A phenylalanine on a loop, flanked by helices, marks this site on an acyl-CoA transferase from Gammaproteobacteria. Its partner here is a helical minibinder of 83 residues. Every structure and every verdict on binding below is computed, not measured.

The target sequence is: MVLLLVPFSAVVFAQTDDPLLSENANGYVARILSDSPDEVANALERVEKLYTEGKLPQGANPIAIILHGPEVEIFFKDNYDEYKRIVDLAARLSAFGLVDVRVCETQSGIMGRSRTSIHSFIGTVPFGPTAVKRLLDQQNYVYF

The starting binder, which serves as the first baseline, is: SDIEEIKELAKDIRELLKNTKDSKKIAKAVIKFLKKLKGSKKYKKKFENIDEIADEMEEIAEEMEKTGKGREEIRLFLSFFVN

Backbone model:
């Protein structure tokens, strides 16, 4: 009787892919390949799903999302109408302390944009690849 | 021009990265490039915080000199200046 209930529950639990199961990591950084607004949306949606399913640990650091390719344009204020869905999701998740979204200043500078062109809730880093390297190598982050 | 000098320095370091593993030589060249970049009026206008960007890359060059790590990040950074 209990075993019959356990197989149904065990199948559901065994199919759970929870990227936050590593107890040794201090935090997680999203793997964003350049030129992909869809990857940014997918990373944010994955965080939202984990939150609504109750799978984010209490007191966990926000999921780091560091944009360092042309997809930084998602978070330029004057592109809001084009990226409204992604920006609104990022804003909500940032407000809940679930994500920390940052834009590379080198990439945005090459594109002719300054900090004032970027939504106020979005952070910046001097150079995206080195910011990611520092999280992975020095702060015991792992890819999300 | 100032832009062209920085572009040529970036190209020179890119070739140096391909041709040697001498981290001290590469780090010295990167520091020279970063000083030229920080002194450029045109790039100061383009990058609101050029000093913070250059400081980040100086730290990476110093780390690379000591450990050999960071060559890819240097290569990626230079790619913004070779075109």

That phenylalanine is Phe127. Each design makes its replacements in the baseline, the best binder so far. Residues numbered above 100 always belong to the target.

What does L76Y do in helix 5, where the binder's Leu76 rests on the target's Pro129? The design ranks far lower. Tyrosine adds contact with Phe127 and hydrogen bonds to the backbone of the target's His68, but the binder's Met57 and Glu73 lose contacts. The larger side chain may push its neighbours out of place.

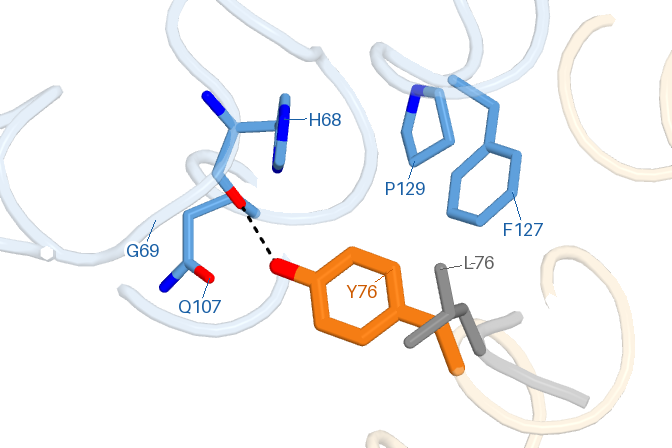
L76Y near the target's His68, Phe127 and Pro129, with the old side chain gray, the new one orange and target residues blue. The close-ups each come from a single predicted structure, whose polar contacts are dashed; the discussion ignores those that don't recur across predictions.

How does E48G+M64F fare? The binder's loop residue Glu48 hydrogen bonds to the backbone of Arg115, while Met64 in helix 4 has no consistent target contact. This design scores far below the baseline. No reliable binding arrangement is predicted; glycine may loosen the loop, or phenylalanine may crowd the fold.

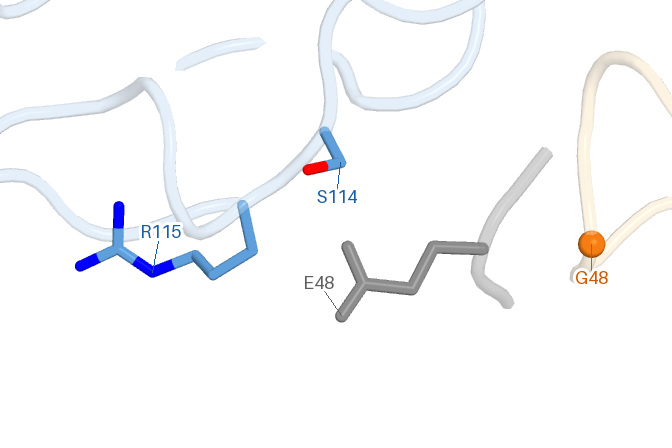
E48G beside the target's Ser114 and Arg115.

What about F47Y+F80Y? The binder's Phe47, in a loop, lies against Thr106, Gly109 and Ile110, and Phe80 in helix 5 meets Thr106, Gln107, Ile110 and Phe127. The pair ranks much lower. Its placement is uncertain, possibly because burying a hydroxyl on this largely nonpolar patch is costly.

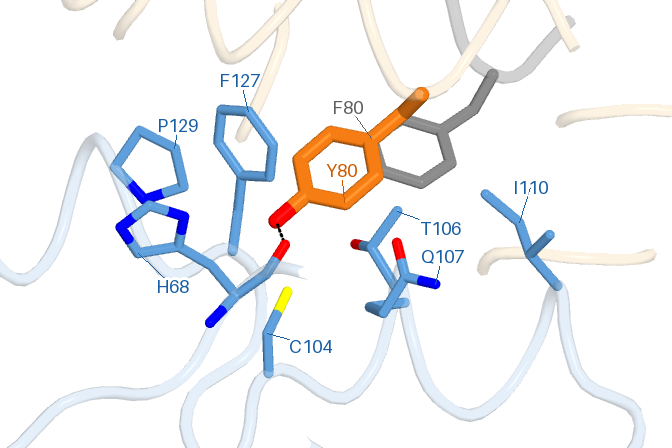
F80Y among the target's Thr106, Gln107, Ile110 and Phe127.

Where does E56I+E63R lead? In binder helix 4, Glu56 touches Pro126, hydrogen bonds to Thr130 and pairs with Arg134, while Glu63 pairs with Lys133. The result scores well below the baseline. The complex cannot be modelled with confidence. Removing two acids and adding a base probably suits this positive patch poorly.

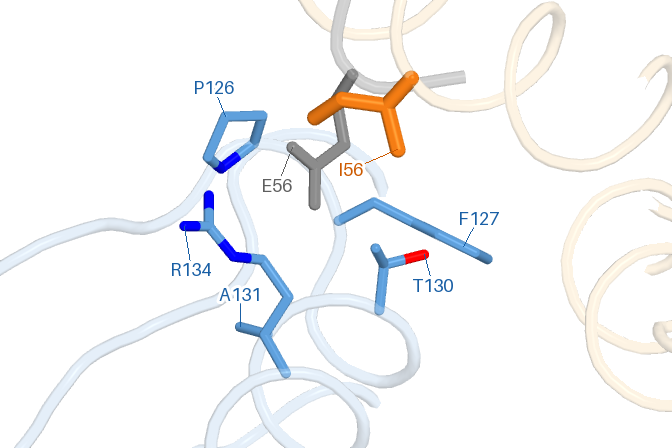
E56I near the target's Pro126, Thr130 and Arg134.

What comes of G70S+F80M? The binder's loop residue Gly70 only grazes Lys133, while Phe80 covers the patch around Thr106 and Ile110. Again the design ranks far lower. No dependable pose emerges, so either a restricted loop or the loss of a rigid ring could be responsible.

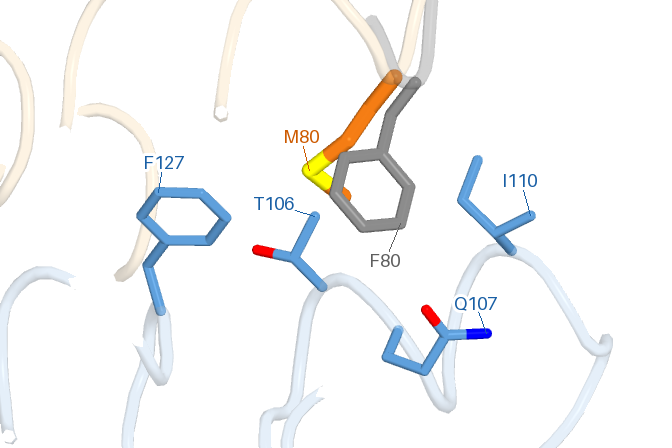
F80M overlaid near the target's Thr106, Ile110 and Phe127.

How does L76F+F80L compare, swapping the helix 5 leucine on Pro129 with the phenylalanine spanning Thr106 to Phe127? It scores below the baseline. Phe76 reaches Phe127 as well as Pro129, Leu80 keeps only Thr106 and Gln107, and the binder's Phe81 moves onto Thr106 and Ile110. Met57 loses Thr130. The rearranged packing seems a poorer fit.

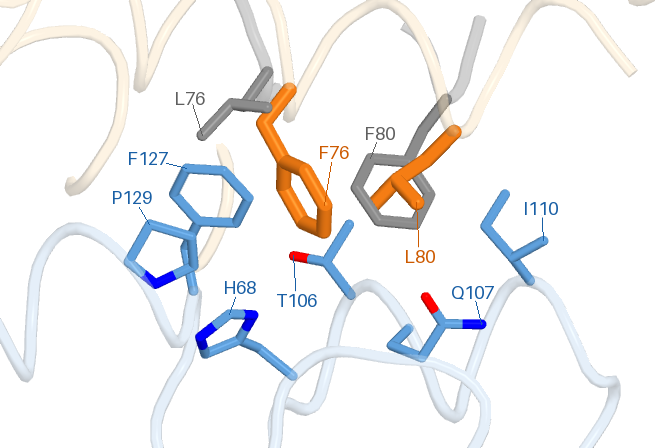
L76F+F80L with the target's Thr106, Ile110, Phe127 and Pro129.

What follows from I3V+I60V? Ile3 in binder helix 1 makes no steady contact with the target, and Ile60 in helix 4 leans on Thr130. This design ranks higher and becomes the baseline. Val3 stays clear of the target and Val60 still meets Thr130, while Met57 loses Thr130 and Glu63 loses its salt bridge to Lys133. The contacts do not explain the gain.

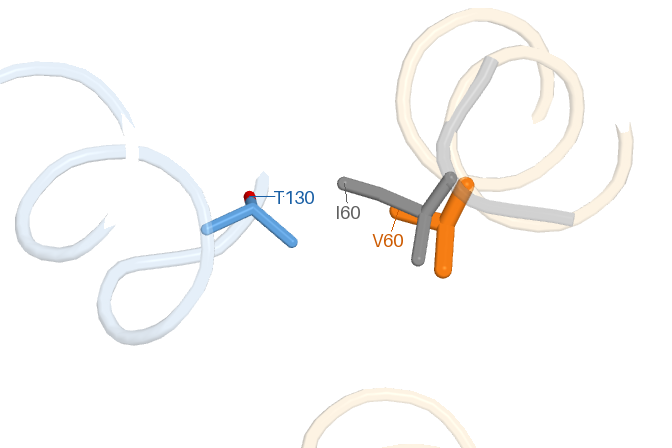
I60V next to the target's Thr130.

What is the effect of E52K+I53M in helix 4? The binder's Glu52 sits near the like-charged Glu105, and Ile53 nestles against Glu105 and Pro126. The design falls far below the baseline. Lys52 touches Pro126 without pairing with Glu105, Met53 shifts to Thr106, and the binder's Asn49, Val60 and Phe77 lose contacts. Disturbed packing may outweigh any relief of repulsion.

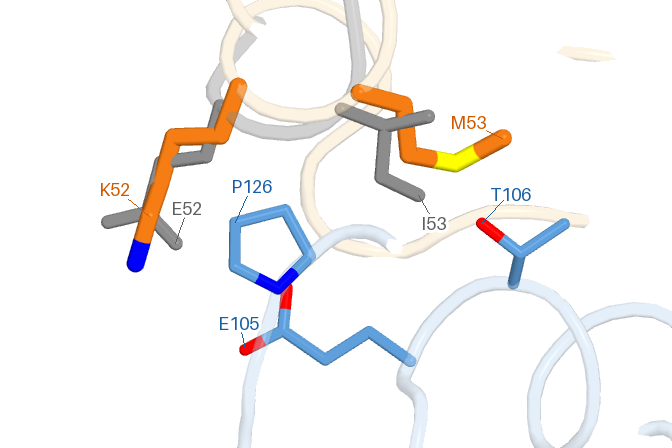
E52K+I53M beside the target's Glu105, Thr106 and Pro126.

What does K46M change in helix 3, where the binder's Lys46 lies across Gly109 and Ile110? It ranks about level with the baseline, which stays. Methionine touches the same residues, suggesting that the lysine's carbon chain matters more here than its charge.

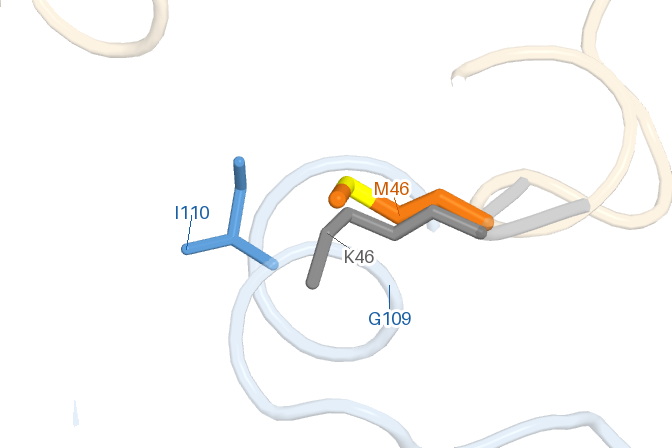
K46M at the target's Gly109 and Ile110.

How does E52W+F80L do, replacing the acid near Glu105 and the ring between Ile110 and Phe127? It scores far lower. No convincing complex is predicted. Tryptophan may be too bulky here, but its effect cannot be separated from that of the leucine.

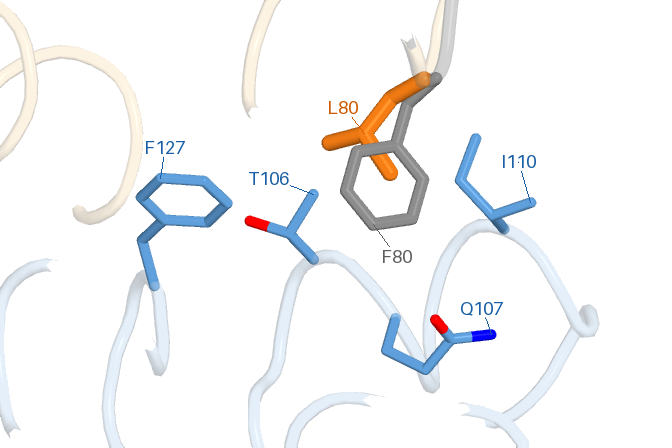
F80L overlaid near the target's Thr106, Gln107, Ile110 and Phe127.

What happens with V60E, at the binder valine touching Thr130? The design scores above the baseline and takes its place. Glu60 forms salt bridges with Lys133 and Arg134, and Glu63 now pairs with both and hydrogen bonds to Gln138. Glu56 and Glu73 each give up a contact with Thr130, but matching the target's positive charge likely more than compensates.

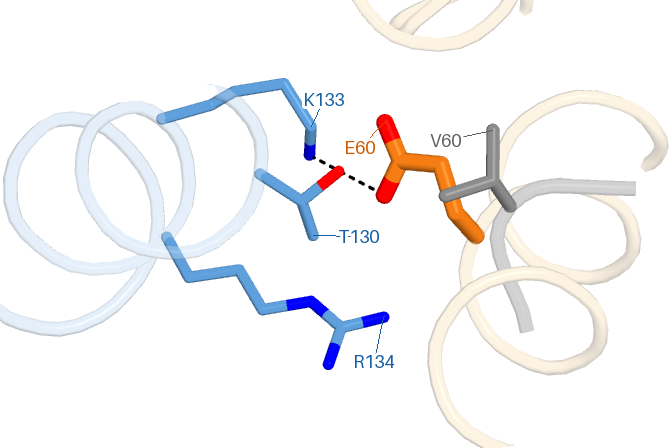
V60E facing the target's Thr130, Lys133 and Arg134.

What of F47H+F80L, which replaces both binder rings resting on Thr106 and Ile110? This one ranks far lower. Its position on the target is unresolved. A smaller, more polar histidine beside a shortened residue 80 may leave the patch poorly covered.

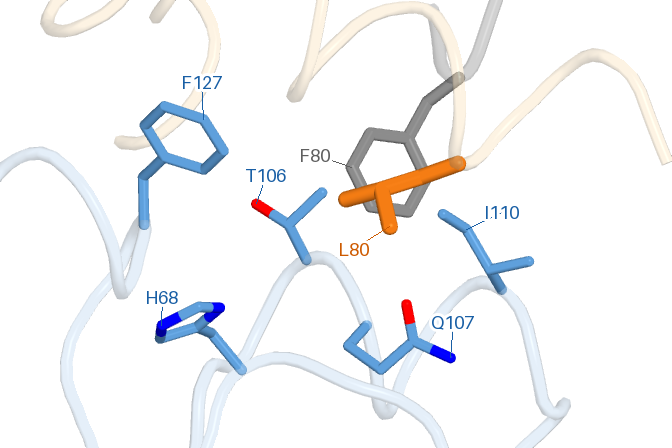
F80L near the target's Thr106, Ile110 and Phe127.

How does E52Y turn out, given that the binder's Glu52 now touches Pro126 and remains close to Glu105? It scores about the same and is not kept. Tyrosine lies against both residues, and Lys46 gains a hydrogen bond to the Ile110 backbone. The neighbouring like charges apparently cost little.

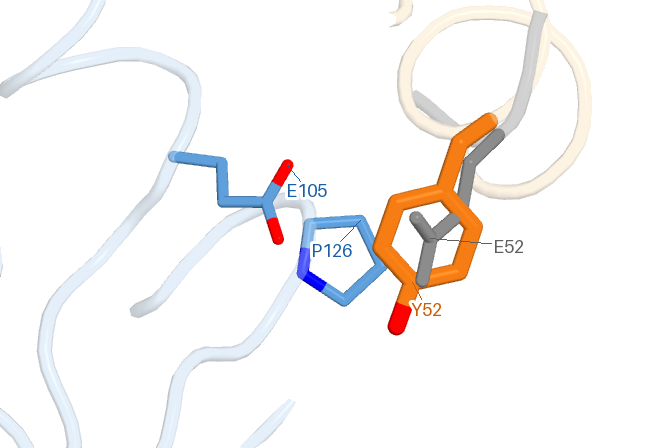
E52Y against the target's Glu105 and Pro126.

What does E48K+E60F bring? The binder's Glu48 touches Ser114 and bonds to the Arg115 backbone, while Glu60 pairs with Lys133 and Arg134. The design ranks much lower. Lys48 has no lasting target contact, Phe60 settles on Thr130 and Lys133, and the binder's Glu59 and Glu63 lose salt bridges. Releasing the loop while adding positive charge near Arg115 may contribute.

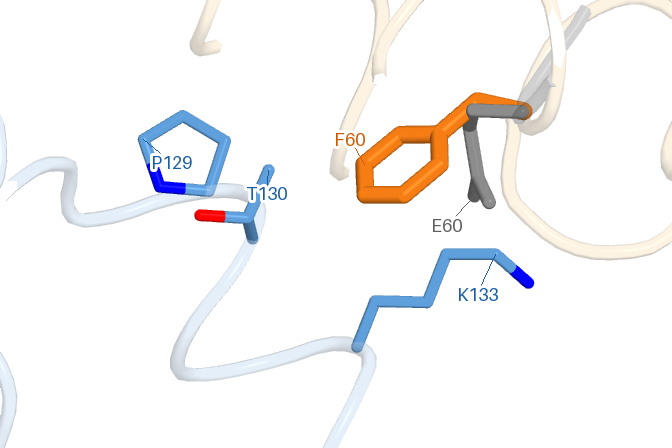
E60F overlaid near the target's Pro129, Thr130 and Lys133.

What results from E73D+F77Y in helix 5? The binder's Glu73 rests on Pro129 and Lys133, and Phe77 on Thr106 and Phe127. It scores far below the baseline. The binder sits differently: Asp73 pairs with Lys133 but nears the like-charged Asp137, and Tyr77 leaves Thr106 for Pro129 and Lys133 while keeping Phe127. The shorter acid or the added hydroxyl may have prompted the move.

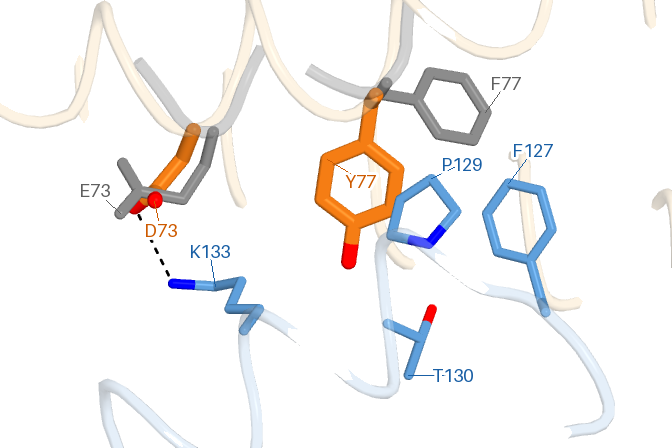
E73D+F77Y overlaid near the target's Phe127, Pro129 and Lys133.

Where does E60L stand, replacing the binder glutamate paired with Lys133 and Arg134? It ranks roughly even, so Glu60 remains. Leucine presses against Thr130 and Lys133, and this packing seems to be worth about as much as the salt bridges.

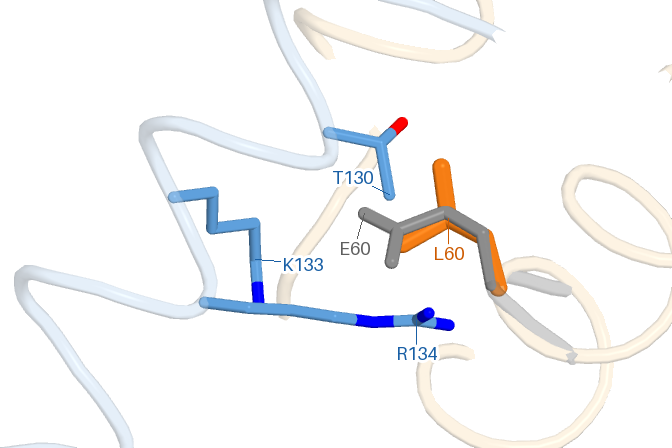
E60L beside the target's Thr130, Lys133 and Arg134.

What does M57R do to the helix 4 methionine that lies on Phe127? The design ranks far lower. No trustworthy pose is found. Arginine probably forces a charge into a nonpolar part of the interface, close to a target helix that is already positive.

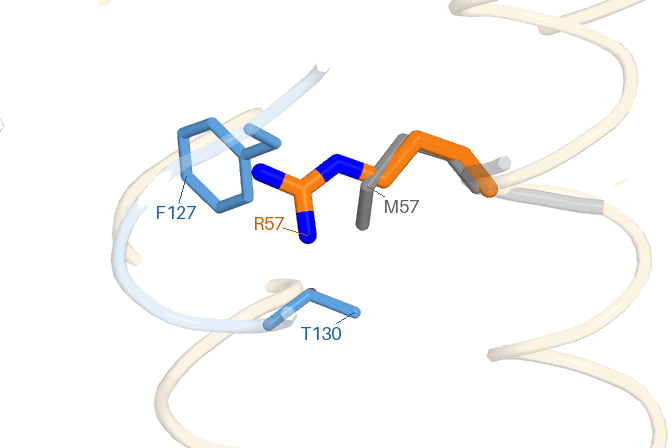
M57R overlaid near the target's Phe127 and Thr130.

How does E60F+F80L fare, replacing the acid paired with Lys133 and Arg134 and the ring spanning Thr106 to Phe127? It scores above the baseline and is carried forward. Phe60 covers Thr130 and Lys133, and Leu80 meets Thr106 and Ile110. The binder's Lys46 bonds to the Ile110 backbone and Ile53 reaches Thr106, although Glu59 and Glu63 each lose a salt bridge. The binder may seat better overall. Both replacements appeared earlier in lower-ranking pairs, so their partners evidently matter, and neither earns the credit alone.

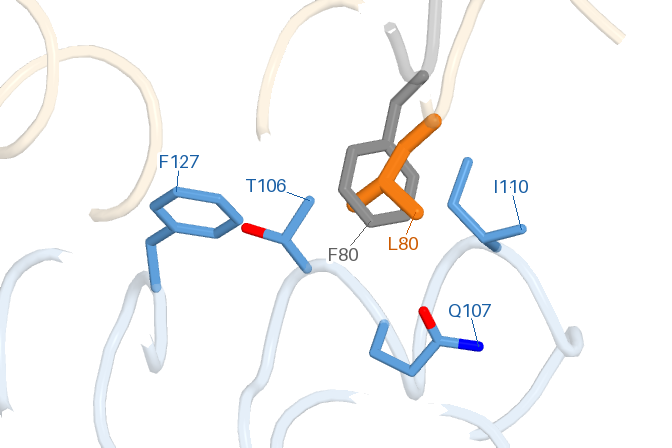
F80L among the target's Thr106, Gln107, Ile110 and Phe127.

What does K46M do now that the binder's Lys46 both lies on Gly109 and Ile110 and bonds to the Ile110 backbone? The ranking is essentially unchanged, and lysine stays. Methionine keeps the packing without the hydrogen bond, which therefore seems to add little.

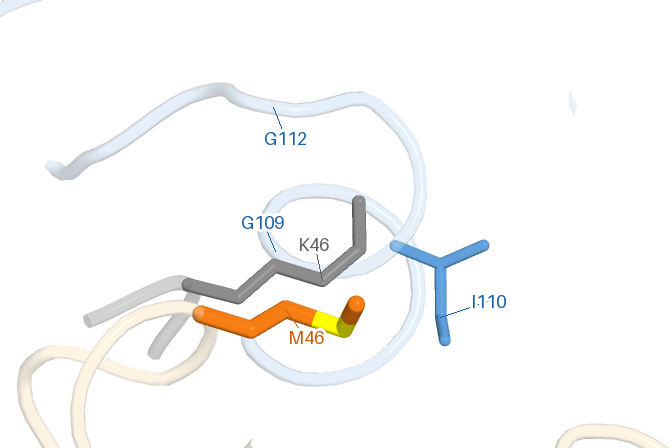
K46M near the target's Gly109, Ile110 and Gly112.

The best design overall carries I3V+I60F+F80L. It ranks far higher than the start, and its interface is predicted with confidence.

Its sequence is: SDVEEIKELAKDIRELLKNTKDSKKIAKAVIKFLKKLKGSKKYKKKFENIDEIADEMEEFAEEMEKTGKGREEIRLFLSLFVN

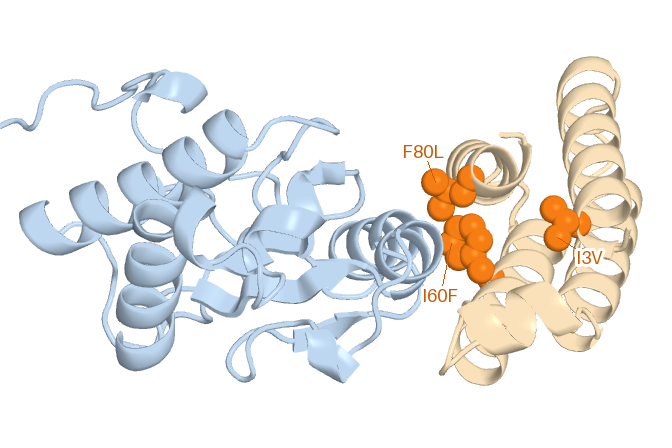
The final complex, with the target pale blue, the binder pale orange and side chains that differ from the start as orange spheres.

So what does this target want from a binder? The predictions favor nonpolar cover from Thr106, Gly109 and Ile110 across to Pro126, Phe127 and Pro129. The binder supplies it with phenylalanines at 47 and 77, Ile53, Met57 and Leu76. Position 80 takes phenylalanine or, alongside Phe60, leucine. Arginine at 57 and tyrosine at 76 are disfavored on their own, and polar rings at 47, 77 or 80 appear only in pairs that rank far lower.

Around the target's Thr130, Lys133 and Arg134, the predictions favor keeping binder glutamates at 56, 63 and 73 and avoiding added positive charge. Position 60 can either pair by charge, as glutamate, or pack, as leucine or phenylalanine, the last in company with Leu80. At the rim, Glu48 and Asn49, which bonds to Glu105, look worth keeping, while position 46 accepts lysine or methionine and position 52 glutamate or tyrosine. An extra contact is best avoided when it displaces the packing around it.